The site on this helix-turn-helix protein from Bacilli poses a problem of mixed chemistry: isoleucines, valines and a tyrosine lie among charged side chains, so a partner must cover nonpolar surface without stranding charges away from water. The structures and binding effects described here all came from prediction, not measurement.

Target sequence: MTKRKKMSKNDRISQMGKQLSGLRNKERLTIEELAEKLDVSSRMIYNYENGYNVISIEVIVKMYERKVFKDRTLEELADIFIIQIYK

Starting minibinder, 87 residues: MKLTEKEAEKFVKELVADIEKNILKELLKNFEEGFSKNASEKEKKLVQIALRILIKSPLEEKGIKNPEAFELGFKVMKKYFIKLAKQ

Backbone model:
Amino acid sequence: MTKRKKMSKNDRISQMGKQLSGLRNKERLTIEELAEKLDVSSRMIYNYENGYNVISIEVIVKMYERKVFKDRTLEELADIFIIQIYK
Amino acid sequence: MKLTEKEAEKFVKELVADIEKNILKELLKNFEEGFSKNASEKEKKLVQIALRILIKSPLEEKGIKNPEAFELGFKVMKKYFIKLAKQ
């Protein structure tokens, strides 16, 4: 269980992780399946979804290039995974 | 209404100053990767899209909605972020 201070400190990054989890579930992908599509470890997807790491621009570009989330544009992915943590 | 370069520089500095310090560091890391000569064309595009979103919404909140202002704000923001990333 994460400490209360850690969860409160990372609320914005955690919200990004929840958005990733929501998008993954909408596509009906397991964590392992998403990791395979993005060429990262399953541990890394777990870390992204739980707000332990900020999602790198390289991974965001792979989401777009490989159409992991279908018709989402670079603009939409930038808004979801870059801008919302800094608003 | 029209935005001058001096007004844009002041606006950008104030916008950046309002970003929480640890979050700003993460943002600059992502932008530094996208500004590097090793970045792919789509990584460069993603970062520039993110910068345009970052500046457009606060300008719109101030009632500044013309394309010339968005472009000037983007150029000033990009220059400032490159400067900050080198520090």

The starting design, which served as the first lead, laid its third helix across the target's Ile57, Val61, Ile82 and Ile83. Every mutation below was made in the binder.

Predicted binding improved after Ile53 to Met, and this design became the current lead. On helix 3, isoleucine had touched the target's Ile83, while methionine also reached its Asp79. The longer, unbranched side chain probably covered more of that helix.

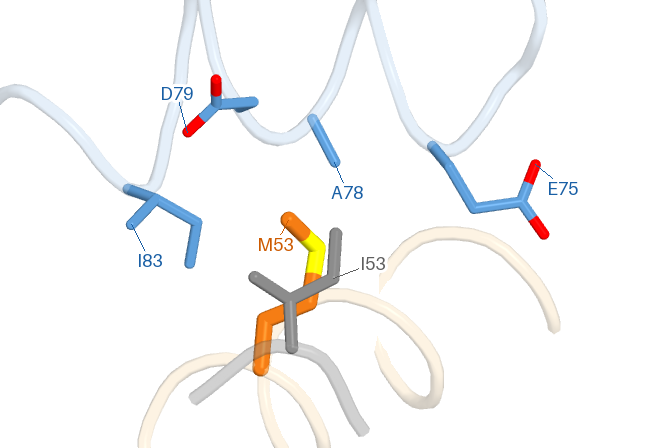
Ile53 to Met near the target's Asp79 and Ile83, with the old side chain gray, the new one orange and target residues blue. Dashes in these pictures mark polar contacts in a single prediction; only those that persist from model to model count as bonds in the text.

Asn22 to Gln did essentially nothing to modelled binding and was not kept. The longer amide reached from helix 1 to the target's Lys9, where asparagine had lacked a regular partner, but touching a flexible lysine apparently added little.

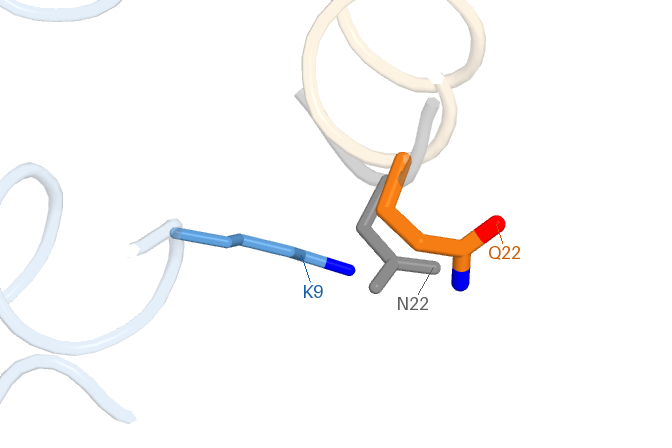
Asn22 to Gln beside the target's Lys9.

When Asn30 to Glu was introduced, predicted binding weakened sharply, and the lead stood. On helix 2, asparagine had hydrogen-bonded to the backbone of the target's Ile55 and rested against Ser56 and Ile57. Glutamate only grazed that stretch, suggesting that in this setting it found no replacement for the bond.

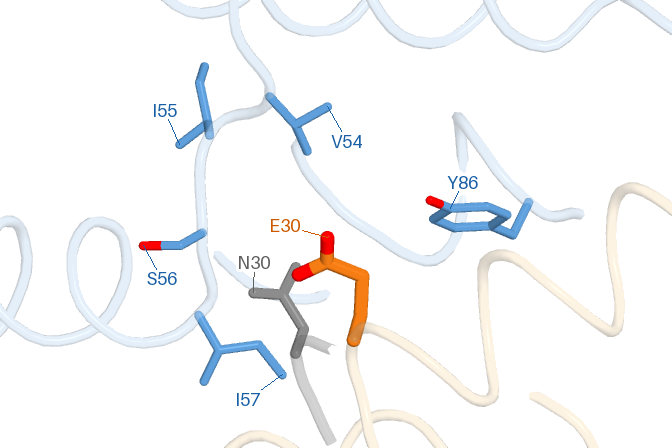
Asn30 to Glu near the target's Ile55, Ser56 and Ile57.

With Asn22 to Arg, Glu26 to Val and Leu54 to Ile, computed binding held steady, so none was retained. Arginine gained a hydrogen bond to the target's Asn10, valine still met its Val54, and isoleucine still met its Ile83 and Tyr86. The binder's Asn30 lost its backbone bond, so gains and losses may have cancelled.

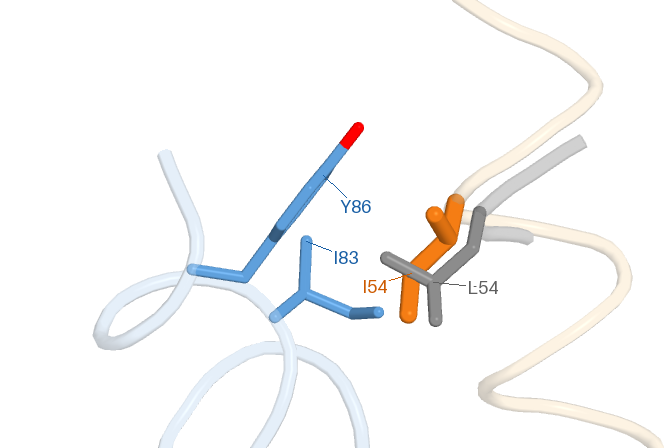
Leu54 to Ile against the target's Ile83 and Tyr86.

Asn22 to Asp, Leu46 to Lys and Ala50 to Lys together seemed to hurt badly in the model and were dropped. No reliable complex emerged. Leu46 had nestled among the target's Ile57, Ile60, Val61, Ala78 and Ile82, with Ala50 also against Ile82. Burying lysines there would be costly, a likely explanation although no mutation was tested separately.

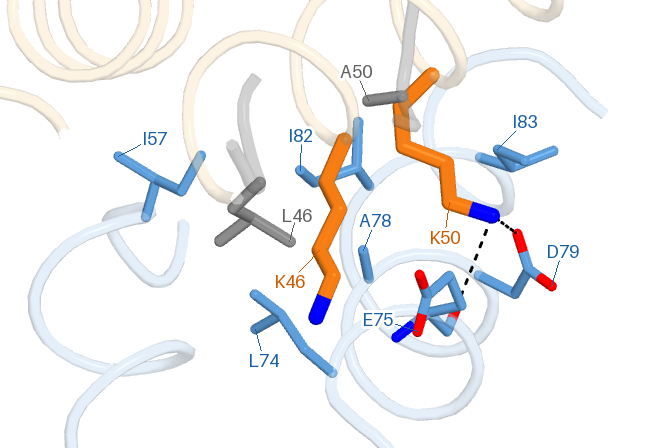
Leu46 to Lys and Ala50 to Lys near the target's Ile57, Ala78 and Ile82.

The design combining Lys21 to Glu, Ile23 to Gly and Asn30 to Glu was predicted to bind far more tightly and became the current lead. Position 21 stayed off the target, and glycine in the loop gave up most of isoleucine's contact with the target's Lys9 and Ile85. Glu30 now hydrogen-bonded to the backbone of the target's Ile57, while the binder's Leu15 and Asp18 engaged Tyr86, the aspartate through a hydrogen bond. Glycine may have let the helices settle differently, which would explain why Glu30 fitted here but not alone, though the credit belongs to the set.

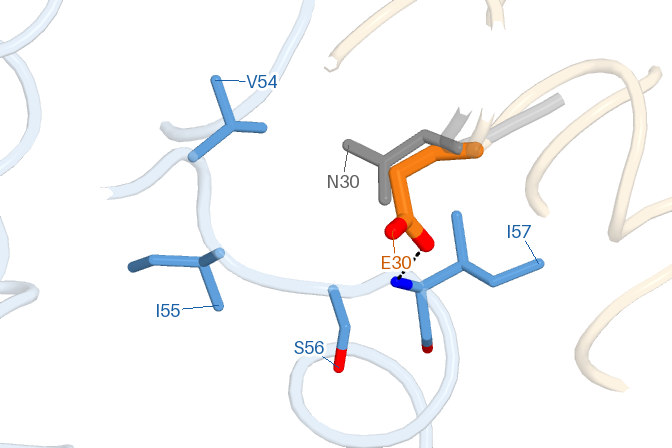
Asn30 to Glu near the target's Val54, Ser56 and Ile57.

Predicted binding remained comparable after Glu33 to Lys, leaving the lead unchanged. Lysine preserved the helix 2 contact with the target's Ile57 and formed a salt bridge with its Glu58. However, the binder's Glu30 now sat near that same acid, and repulsion may have offset the gain.

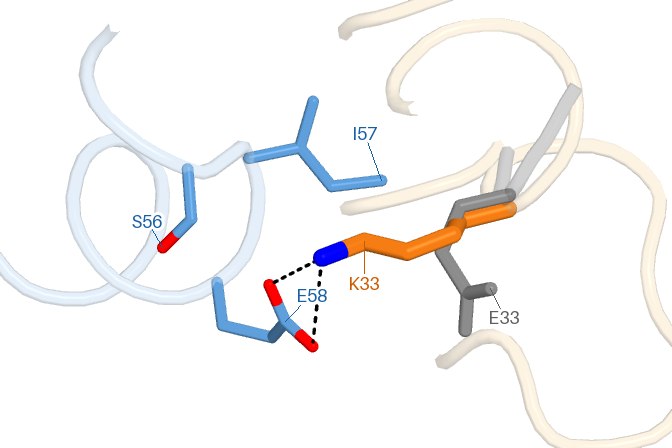
Glu33 to Lys beside the target's Ile57 and Glu58.

Glu33 to Lys, combined with Ser57 to Val and Glu61 to Asp, improved modelled binding, and all three entered the current lead. Lys33 lay against the target's Ile57 without the salt bridge, and position 61 remained out of contact. Valine on helix 3 met the target's Tyr86, which serine had not engaged. Since Lys33 alone had been neutral, this nonpolar contact was a plausible contributor, though never isolated.

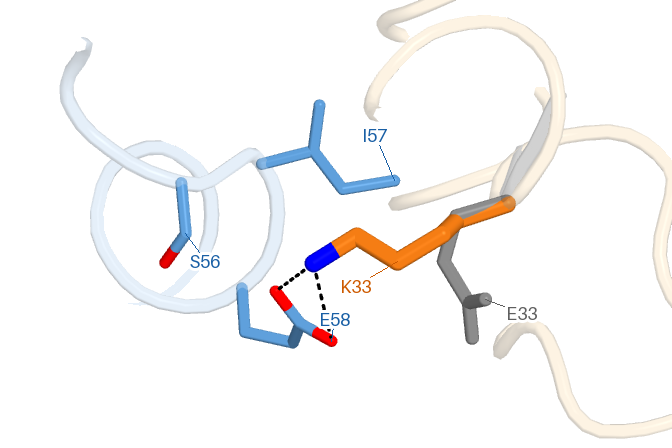
Glu33 to Lys near the target's Ser56, Ile57 and Glu58.

When Leu15 to Ile, Asp18 to Glu and Glu43 to Asp were introduced, predicted binding weakened, and they were discarded. Both helix 1 residues still met the target's Tyr86, and Glu18 added a salt bridge to its Arg4. The shorter Asp43 lost contact with the target's Val61 while keeping its charge near Glu58, and the binder's Asn22 lost a hydrogen bond to Arg12. These losses may have outweighed the new ion pair.

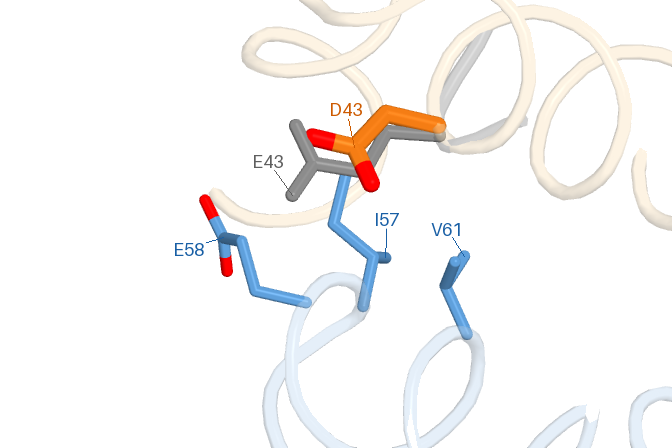
Glu43 to Asp near the target's Ile57, Glu58 and Val61.

With Lys45 to Arg, computed binding held steady, and lysine stayed. Both residues leaned from helix 3 onto the target's Leu74, presumably through their aliphatic stems. A new salt bridge between the binder's Lys42 and the target's Glu65 brought no evident benefit.

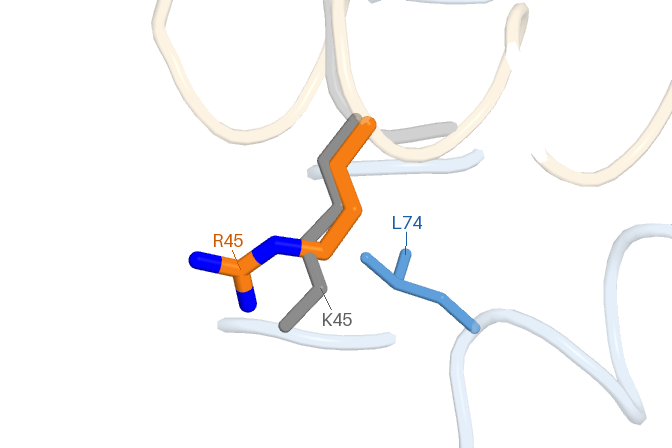
Lys45 to Arg against the target's Leu74.

Met53 to Phe seemed to make no difference in the model and was not adopted. The ring kept the target's Ile83 but exchanged Glu75 and Asp79 for Lys87. Either side chain reaches farther than the original isoleucine, which may have mattered more than its shape.

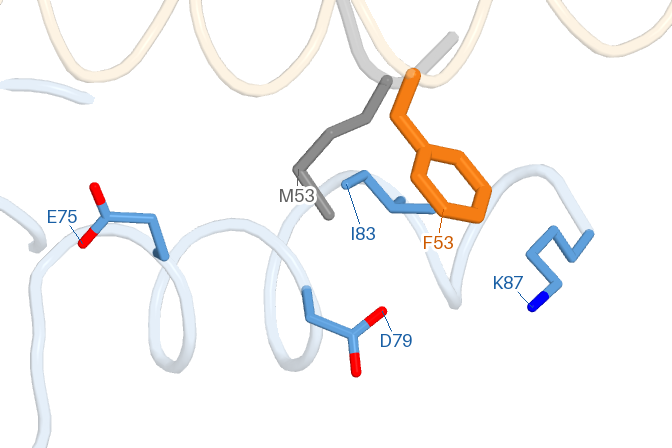
Met53 to Phe among the target's Glu75, Asp79, Ile83 and Lys87.

Leu15 to Ala, Glu21 to Phe and Glu26 to Arg gave a design predicted to bind far more loosely, so the lead stood. Alanine no longer reached the target's Tyr86, and phenylalanine found no partner. Arginine still touched the target's Val54 but lacked glutamate's hydrogen bond to its backbone, consistent with replacing an acceptor by a donor. Contacts with the target's Arg12 and Ile85 also slipped, so blame could not be assigned singly.

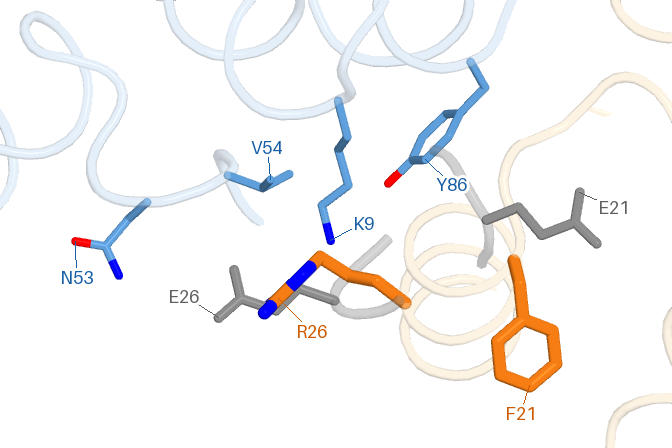
Glu26 to Arg and Glu21 to Phe, with the target's Lys9, Val54 and Tyr86.

Predicted binding remained comparable after Glu21 to Arg, which was not carried forward. Neither side chain engaged the target consistently, probably explaining why this helix 1 position tolerated a charge reversal.

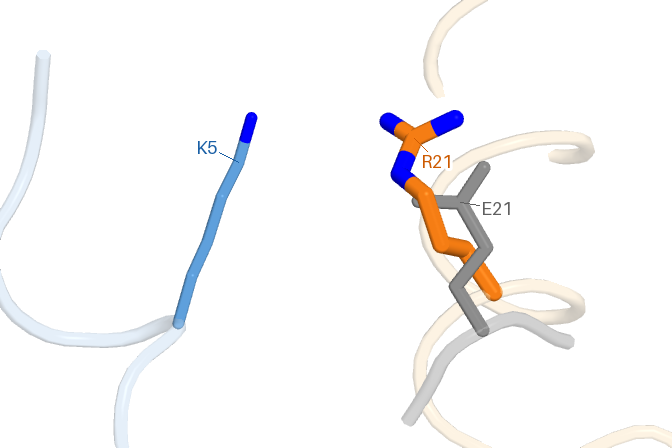
Glu21 to Arg, with the target's Lys5.

Leu54 to Phe reduced modelled binding, and leucine was retained. The ring still met the target's Ile83 and Tyr86, but the binder's Leu27 lost Ile82 and its Val57 lost Tyr86. Since isoleucine had been accommodated earlier, the extra bulk probably pushed neighboring contacts apart.

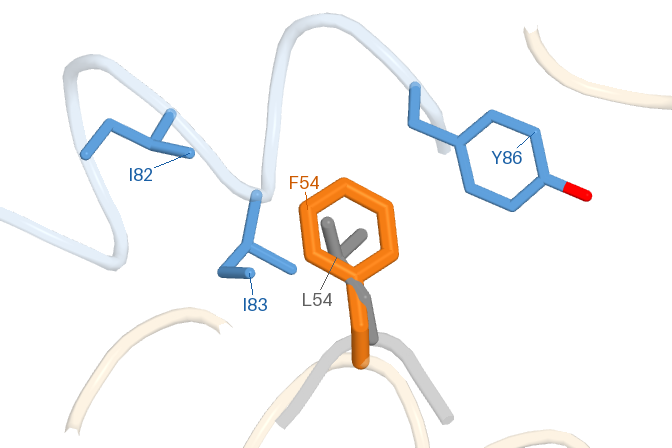
Leu54 to Phe near the target's Ile82, Ile83 and Tyr86.

When Glu21 to Ser, Glu30 to Asp and Phe31 to Glu were introduced, predicted binding weakened drastically, and the set was dropped. The model could not place this binder with confidence. Aspartate may have been too short for Glu30's bond to the target's Ile57 backbone, and glutamate put a charge where Phe31 had covered its Ile82. Either was a likelier cause than noncontacting position 21.

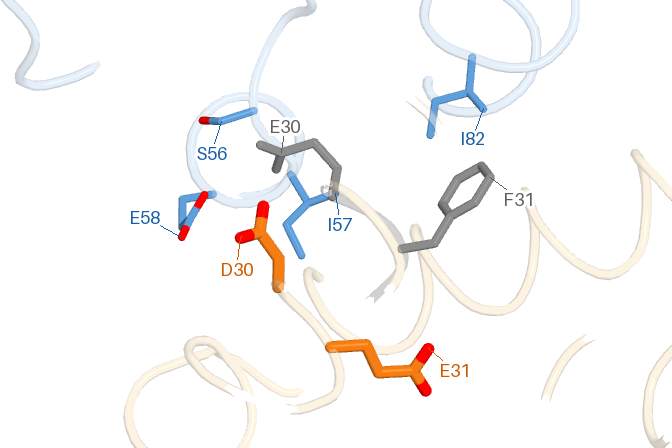
Glu30 to Asp and Phe31 to Glu, laid onto the earlier design's pose near the target's Ser56, Ile57 and Ile82.

With Leu24 to Asn, computed binding fell steeply, and the lead was unchanged. On helix 2, leucine had fitted against the target's Arg12, Ile13 and Ile85, whereas asparagine merely brushed Arg12. The binder's Asn22 and Leu27 lost contacts too, suggesting that this nonpolar side chain anchored its whole neighborhood.

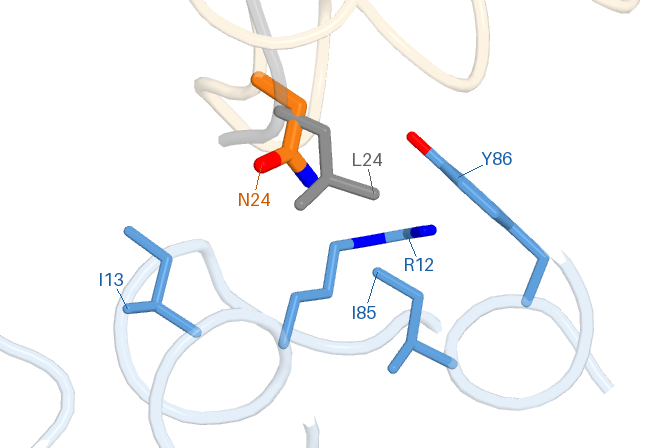
Leu24 to Asn near the target's Arg12, Ile13 and Ile85.

Glu26 to Asp, Leu27 to Phe and Lys45 to Glu together seemed to hurt badly in the model and were not kept. Aspartate traded the bond to the target's Val54 backbone for a salt bridge with Lys9. Phenylalanine left the target's Ile82 for Met16, Val54 and Tyr86, while Glu45 still touched Leu74. The binder's Leu24 lost Ile85 and its Lys33 lost Ile57, hinting that helix 2 had shifted.

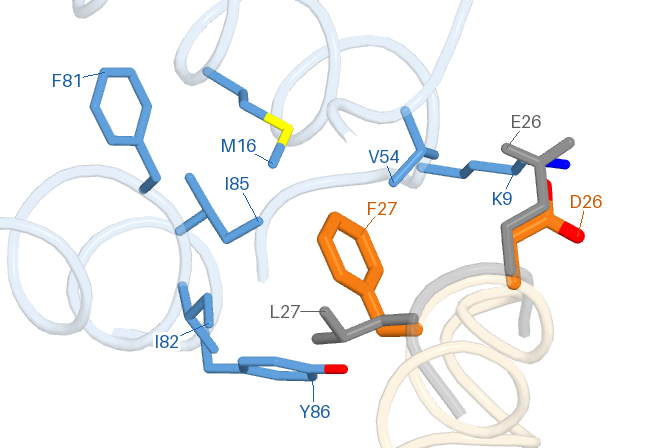
Leu27 to Phe and Glu26 to Asp, with the target's Lys9, Met16, Val54, Ile82 and Tyr86.

The best design overall carried Lys21 to Glu, Ile23 to Gly, Asn30 to Glu, Glu33 to Lys, Ile53 to Met, Ser57 to Val and Glu61 to Asp. It was predicted to bind far better than the start, with a confidently modelled interface.

Final sequence: MKLTEKEAEKFVKELVADIEENGLKELLKEFEKGFSKNASEKEKKLVQIALRMLIKVPLEDKGIKNPEAFELGFKVMKKYFIKLAKQ

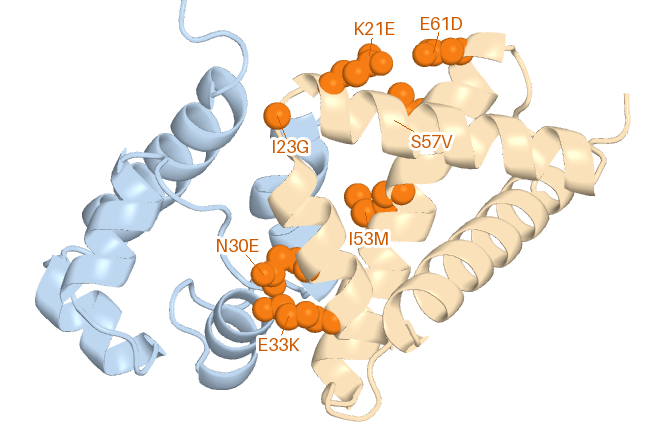
The final complex, with the target pale blue, the binder pale orange and side chains that differ from the start as orange spheres.

For this target, the predictions favored a closely fitted nonpolar core. The binder's Leu46 filled the patch around the target's Ile57 and Val61, while its Leu27, Phe31 and Ala50 covered Ile82, and its Leu24 met Ile13 and Ile85. Binder position 53 suited a long hydrophobic side chain over the target's Ile83, and position 54 a medium aliphatic one. The binder's Leu15, Asp18 and Val57 surrounded the target's Tyr86. At the rim, the favored design used glutamates at 26 and 30 to hydrogen-bond to target backbone, the latter succeeding only alongside Gly23 and Glu21.

The predictions argued against polar or charged residues in the core, aromatic bulk at binder position 54 and, less certainly, Phe at 27 or shorter acids at 26, 30 and 43. Added salt bridges never brought a predicted gain, so they appeared a poor exchange for nonpolar fit or a backbone hydrogen bond.